Designing an antibody against a DUF4174 protein

One lysine on the target, a DUF4174 domain-containing protein from Agarivorans, meets the starting antibody in two ways: it forms a salt bridge with an aspartate and rests against a phenylalanine. The site around it spans strands, loops and helices.

Target sequence: MKQVIAAMLLSISGVAMSYPLDSDYWAHRSVLFFAPQQDHAVEQFLADEMRYRCQIQERDLVVVVMTPQQALGKTGPVASHGVSYLRDKYKVEDNKHIAVLIGKDGHEKHRWGATTNWQEVFEIIDAMPMRKQEMLNNTSVCSA

Starting antibody Fv: VH: DVQLQESGPSLVKPSQTLSLTCSVTGDSITSNSWSWIRKFPGNRLEYMGYVDLSGITYYNPSLKSRISITRDTSKNQYYLDLNSVTTEDTATYYCANRLGNYWGQGTLVTVSA VL: DIVLTQSPATLSVTPGNSVSLSCRASQSVDFLLHWYQQKSHESPRLLIKYTDELESGIPSRFSGSGSGTDFTLSINSVETEDFGMYFCQQALGSSFTFGGGTKLEIK

Here is the predicted structure of the unmutated complex.
């Protein structure tokens, strides 16, 4: 039931744009995968979220697919105005596949195209100072 | 084990295009991001650019008008083309992956009349 | 462009002593800073990635520290094999740059 209240608060403040604007700063990291449409690259990216779900969740990583019309992911659909804002904020060109890794501070750390190297993404996250502190306080329950 | 090998001419005339090939073994060209880096006389390194897993390229702004990095997935190779060279482009050219933990041996290219 | 300034340009050291090499960035590069060693007639070799992570196969006498604009490579008890050039490289975004290098030489 907490997720319903948080979603309503986000929509009330015009945060139909979810993370990383202010709504969940310091709570999670994000991969924003911008795509021109729901295509094979999008389907592969979403399948990867299922495949790497444990590793994604233990890093507080939220993954979101963004097309010009909508965003898909853990936070549910986001209005197209939210997608446009995030595209402008992170300087993402239209009609291309571009993924952006964003830290808990809301700053971009890395970007890439349609194909994600998840081992590299996890390595970058694990090198973040805040992530290193988190690992000292928590034991991994994932196989890798 | 991943291995990289540069190949191409050792001498290029001014105003011509410098073209180099990097042959990659032990990994697929589409499984990594691949870079070109050069070392000038006097031990100064310059990161020229790289191509990511999906073929998107990222170039050093100082080279943007002259540089092209391409790849051929069927040959497992990627390439450097540097247009309109001058003697200031004389350097040892390296191929490497983006992270920098795999490097070729380097190839010296001299630009001279 | 992010400019990386390495100091000193040359560092003379007797084997067995410890040294620190400095890399300063013209603007913050967060934690995205790598260190390389290059010996004469060899390709560069990654030593430290992401400020302080030792690359596999690199001796533990190498360590890295810093954040933002100020970074340090430390070598405890320098060995004769450590002499050569050392470069820092920032990896923020997609337009990477190297420092000018520090030459580590025998005193």

All structures and outcomes here come from computational prediction, and none is measured. Numbering runs sequentially along each chain. Antibody residues are marked heavy or light, and all others belong to the target. Each design is compared with the baseline, the best design so far.

1. Would dropping light A91R mean missing a better binder? No, predicted binding declines. In CDR-L3, light Ala91 has no steady target contact, and arginine only grazes His110 and Glu120. Heavy Leu53 also loses its contact with Asn117, so the added bulk may disturb the fit for little return.

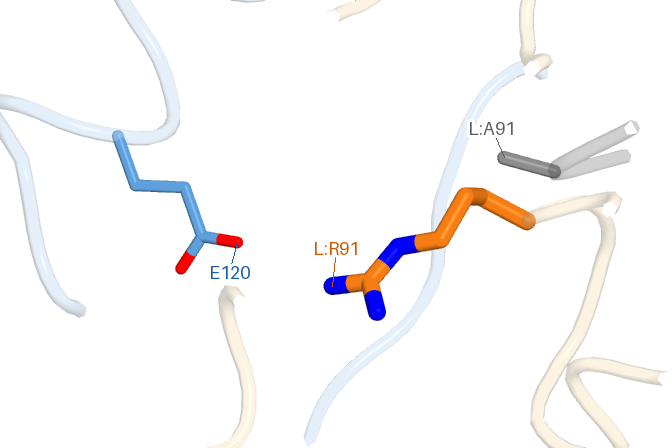
Light A91R near target Glu120, with the old side chain gray, the new one orange and the target residue blue. Here and below, any dashes link polar atoms that lie close in one sampled model; the discussion ignores those that don't recur across predictions.

2. Is heavy I56R predicted to strengthen or weaken binding? It is predicted to weaken it greatly. Heavy Ile56 in CDR-H2 only brushes Gly113, and the arginine design cannot be placed reliably on the target. So slight an original contact does not explain the loss.

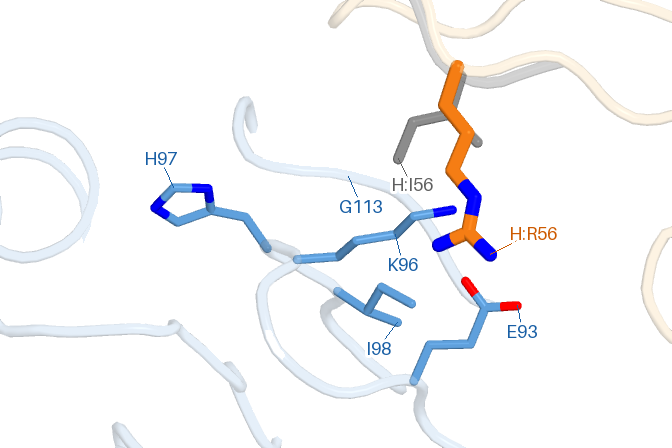
Heavy I56R laid onto the earlier design's pose, with target Glu93, Lys96, His97, Ile98 and Gly113.

3. What verdict would you give light E53M? Favourable: predicted binding goes up, and this design becomes the baseline. Light Glu53 in CDR-L2 touches Ala127 and Lys132 but lies near the similarly charged Glu123. Methionine keeps the Ala127 contact, and light Lys49 now rests against Glu123. Removing the charge repulsion probably helps.

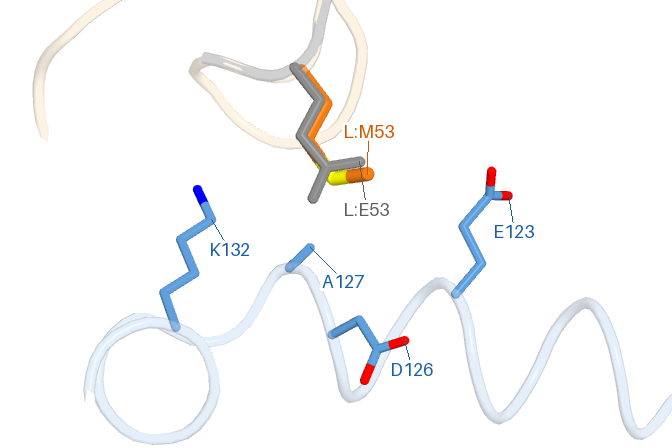
Light E53M with target Glu123, Asp126, Ala127 and Lys132.

4. Is a design with light D30L and light F31I likely to gain or lose affinity? It is predicted to lose a great deal. In CDR-L1, light Asp30 forms a salt bridge with Lys109, while light Phe31 nestles against Lys109, Ile124, Ala127, Met128 and Pro129. The new design has no dependable binding mode. Losing the charge, the ring or both could be responsible.

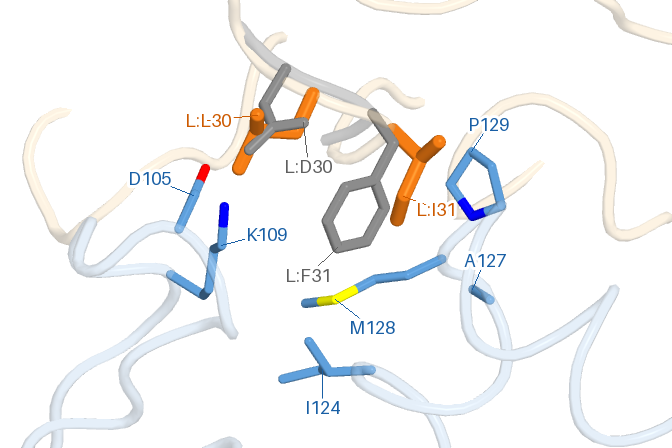
Light D30L and F31I with target Asp105, Lys109, Ile124, Ala127, Met128 and Pro129.

5. Are heavy D52N and heavy L53K tolerated together? No, predicted affinity falls sharply. In CDR-H2, heavy Asp52 hydrogen-bonds to the Gly113 backbone, and heavy Leu53 lies against Thr115 and Asn117. With both replaced, the antibody's placement is uncertain. Asparagine may accept that bond less well, or lysine may suit the leucine's spot poorly, but their effects cannot be separated.

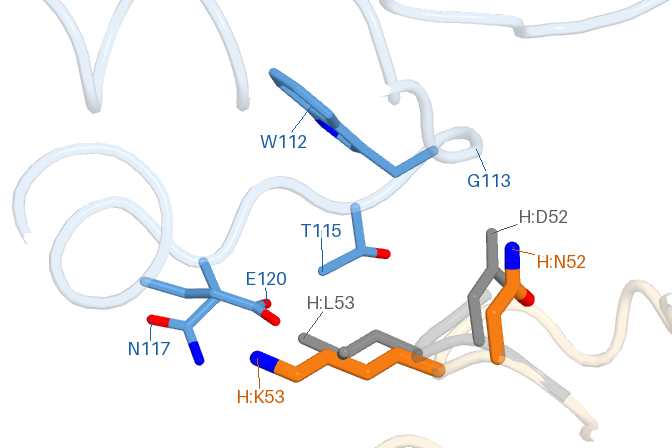
Heavy D52N and L53K with target Trp112, Gly113, Thr115, Asn117 and Glu120.

6. What does light K49N do to binding? It severely impairs predicted binding. Light Lys49, a framework residue, makes a salt bridge with Glu123 on a target helix. The asparagine design finds no convincing fit, plausibly because a short, neutral side chain cannot replace that pairing.

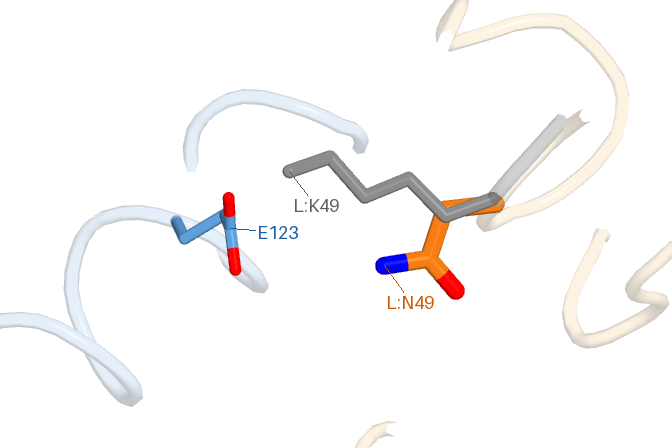
Light K49N laid onto the earlier design's pose, with target Glu123.

7. Would dropping heavy I56R, now made on the current baseline, mean missing a better binder? Yes, it is predicted to bind better and is kept. Where isoleucine skims Gly113, arginine reaches Ile98 and forms a salt bridge with Glu93, despite the positive Lys96 nearby. Only light E53M separates this from design 2, so context appears to matter, although the contacts do not explain the reversal.

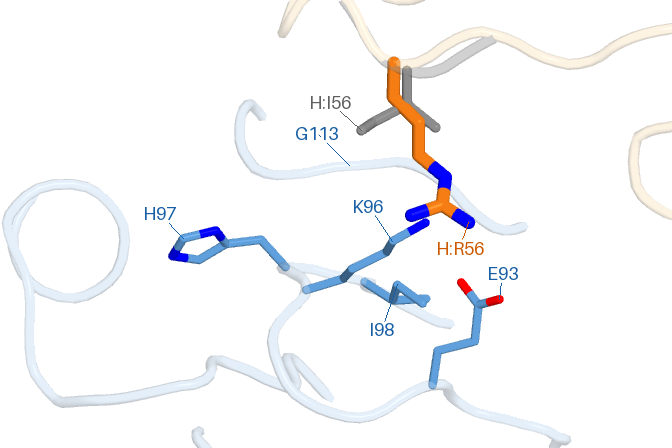
Heavy I56R with target Glu93, Lys96, His97, Ile98 and Gly113.

8. Are light S94D and light F96S together predicted to strengthen or weaken binding? They are predicted to strengthen it, and both join the baseline. Neither original CDR-L3 residue contacts the target steadily, nor does light Ser96, but light Asp94 settles against the oppositely charged Arg111. Heavy Arg98 trades its Glu120 salt bridge for hydrogen bonds to His110 and the Arg111 backbone. Heavy Arg56 leaves Glu93 and Lys96 for Gly113. This rearrangement may underlie the gain, which cannot be assigned to either substitution alone.

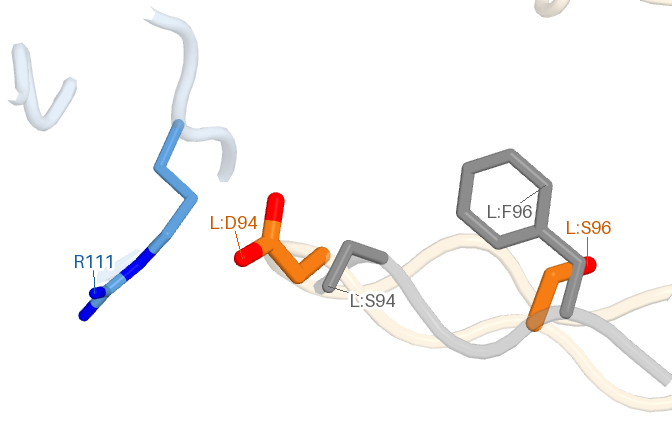
Light S94D and F96S with target Arg111.

9. What verdict would you give heavy R98I? Strongly unfavourable: predicted binding goes far down. Heavy Arg98 in CDR-H3 lies against His110 and hydrogen-bonds to it and to the Arg111 backbone. An isoleucine side chain cannot make those bonds, which may be why no reliable complex emerges.

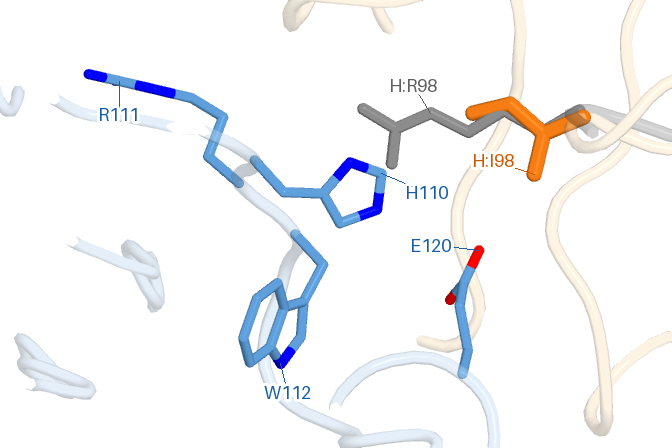
Heavy R98I laid onto the earlier design's pose, with target His110, Arg111, Trp112 and Glu120.

10. Is a design with heavy S31G and heavy L53M likely to gain or lose affinity? Likely neither: predicted affinity roughly holds, and the baseline stays. Glycine at heavy 31 in CDR-H1 grazes Asn117 just as serine does. Methionine at heavy 53 covers Thr115 and Asn117 as leucine does, consistent with one hydrophobic side chain standing in for another.

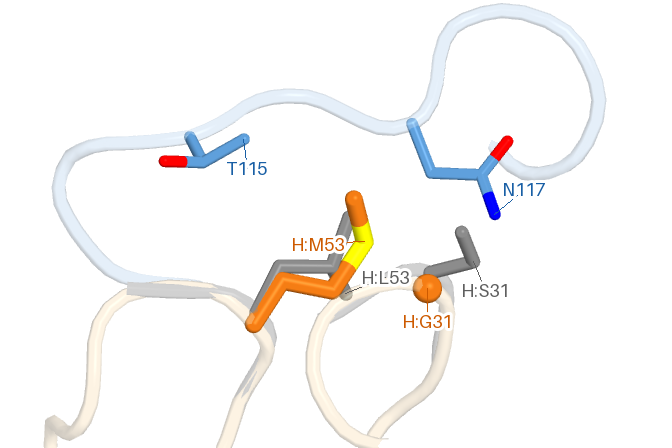
Heavy S31G and L53M with target Thr115 and Asn117.

11. Are heavy S54T and light F31Y tolerated together? No, much of the predicted affinity is lost. Heavy Ser54 in CDR-H2 touches Ala114 and hydrogen-bonds to its backbone, while light Phe31 occupies the largely hydrophobic patch around Ile124. The added methyl or hydroxyl might crowd its site, but the new arrangement is too uncertain to tell.

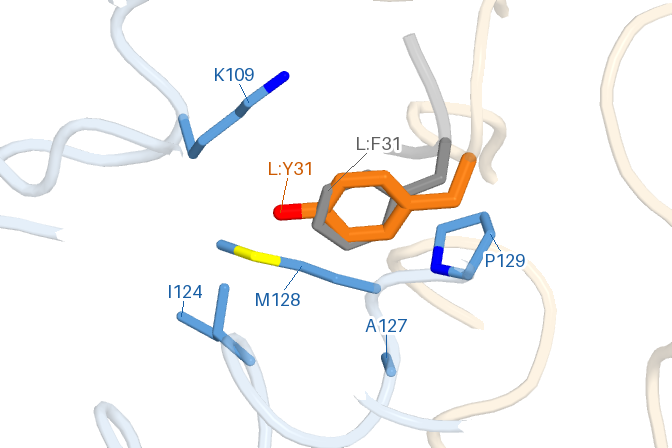
Light F31Y with target Lys109, Ile124, Ala127, Met128 and Pro129.

12. What does heavy R98S do to binding? It greatly impairs modelled binding, leaving no trustworthy placement. Serine can form hydrogen bonds, but it is probably too short to reach His110 and the Arg111 backbone as arginine does.

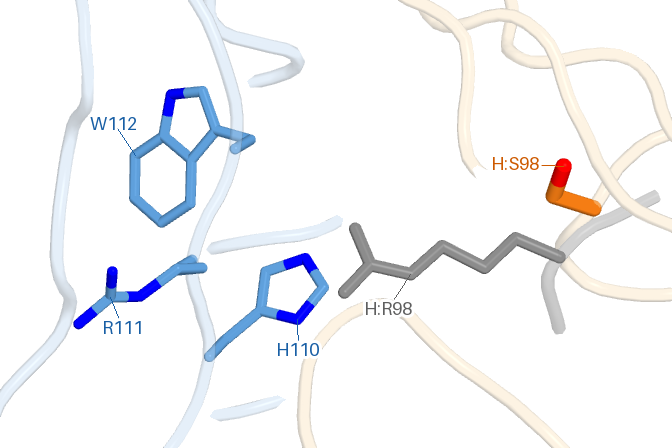
Heavy R98S with target His110, Arg111 and Trp112.

13. Would dropping light D94Y mean missing a better binder? No, predicted binding declines steeply. Tyrosine still rests against Arg111 but lacks aspartate's complementary charge. Heavy Ser54 loses its hydrogen bond to Ala114, and light Gly93 loses its backbone bond to Lys109. Heavy Arg56 shifts from Gly113 toward Glu93, Lys96 and His97. The larger side chain seems to unsettle the wider interface.

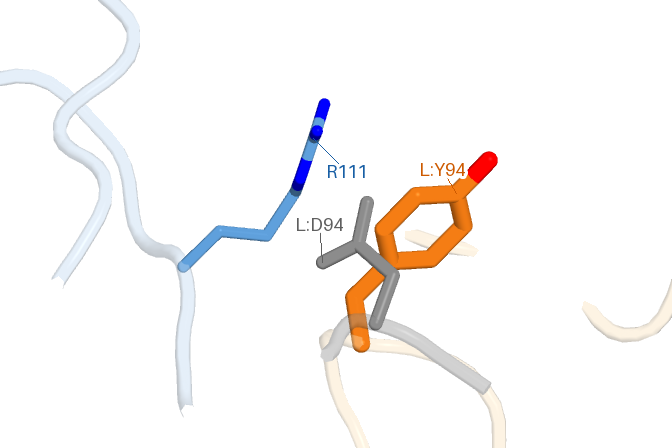
Light D94Y with target Arg111.

14. Is light F31M predicted to strengthen or weaken binding? It is predicted to weaken it. Phenylalanine spans Lys109, Ile124, Ala127, Met128 and Pro129, whereas methionine retains only Ala127. Heavy Arg98 also loses its His110 hydrogen bond. New contacts, of heavy Arg56 with Arg111 and light Met53 with Glu123, apparently cannot make up for the broad ring.

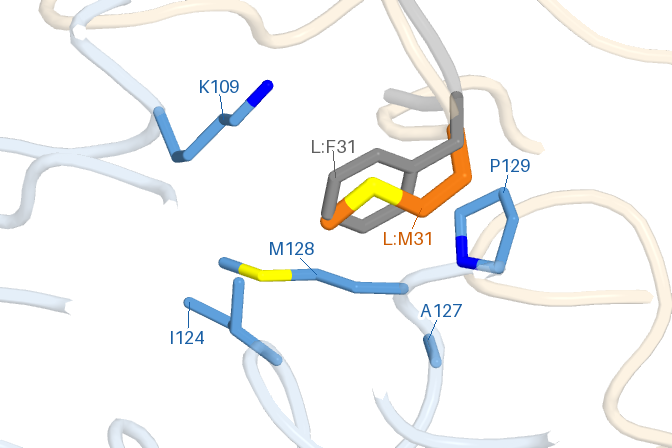
Light F31M with target Lys109, Ile124, Ala127, Met128 and Pro129.

15. What verdict would you give heavy R98E? Strongly unfavourable: computed binding drops sharply, and the complex is poorly defined. Glutamate cannot donate arginine's hydrogen bonds to His110 and the Arg111 backbone, and nearby Glu120 may repel it. Since neutral replacements also fare badly, the loss of arginine itself is the likelier common cause.

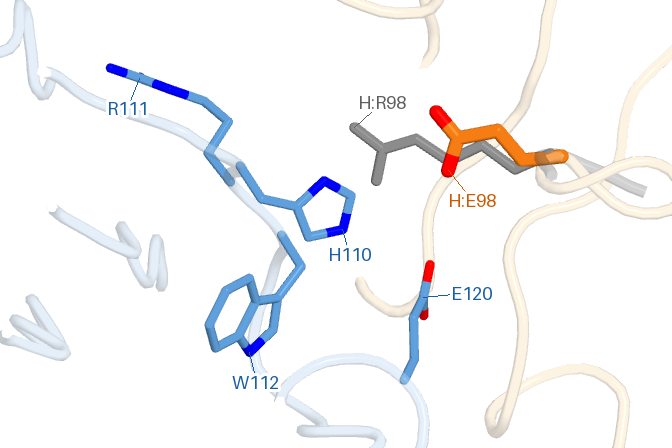
Heavy R98E with target His110, Arg111, Trp112 and Glu120.

16. Is a design with heavy S31L and light L92W likely to gain or lose affinity? It is expected to lose a great deal. Leucine at heavy 31 only brushes Asn117, as serine does. In CDR-L3, light Leu92 leans on Lys109, whereas tryptophan instead hydrogen-bonds to the Glu108 backbone. Lost packing against the lysine is a plausible cause, though neither substitution is tested alone.

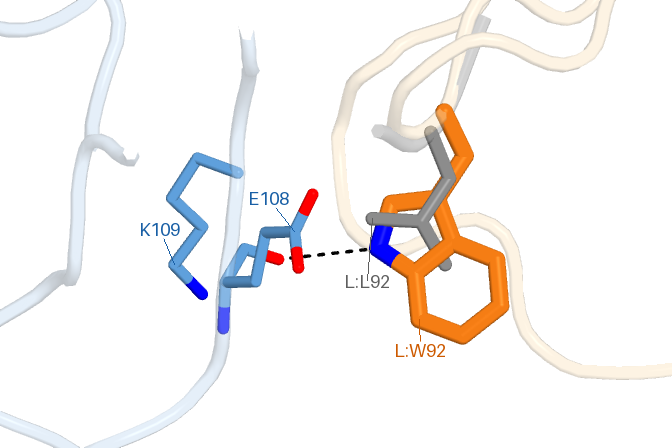
Light L92W with target Glu108 and Lys109.

Design 8 is the best overall and is predicted to bind far better than the starting antibody, with a confidently modelled interface. It carries heavy I56R and light E53M, S94D and F96S.

Final sequence: VH: DVQLQESGPSLVKPSQTLSLTCSVTGDSITSNSWSWIRKFPGNRLEYMGYVDLSGRTYYNPSLKSRISITRDTSKNQYYLDLNSVTTEDTATYYCANRLGNYWGQGTLVTVSA VL: DIVLTQSPATLSVTPGNSVSLSCRASQSVDFLLHWYQQKSHESPRLLIKYTDMLESGIPSRFSGSGSGTDFTLSINSVETEDFGMYFCQQALGDSSTFGGGTKLEIK

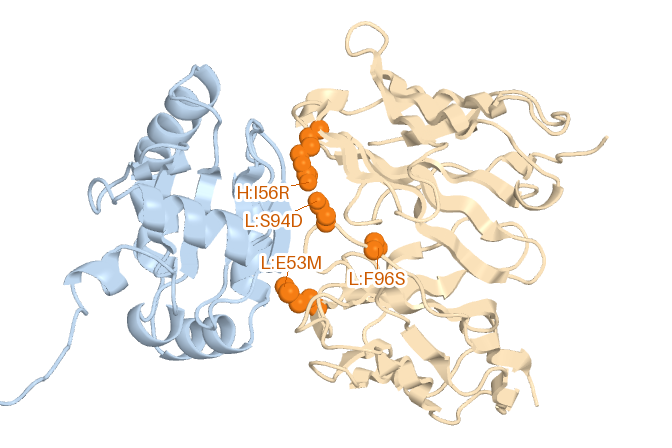
The whole final complex, with the target pale blue, the antibody pale orange and side chains that differ from the start as orange spheres.

Along the target's helical side, the predictions favour phenylalanine at light 31 on the hydrophobic patch, lysine at light 49 opposite Glu123, and neutral methionine over glutamate at light 53. Light Tyr50 and light Asp52 also make contacts here, though neither is varied. Around Lys109, the favoured design keeps light Asp30 for charge pairing, light Leu92 for packing and light Gly93 for a backbone hydrogen bond.

From His110 to Asn117, the predictions favour arginine's reach and hydrogen bonding at heavy 98, and aspartate at light 94, introduced alongside serine at light 96. Heavy Asp52 and heavy Ser54 supply small polar groups for the target's backbone, while heavy 53 appears to accept leucine or methionine. Arginine at heavy 56 is favoured only in the design that already has light Met53.

The predictions argue against replacing heavy Arg98, light Phe31 or light Lys49, and against bulky side chains at light 91, light 94 and, less certainly, light 92.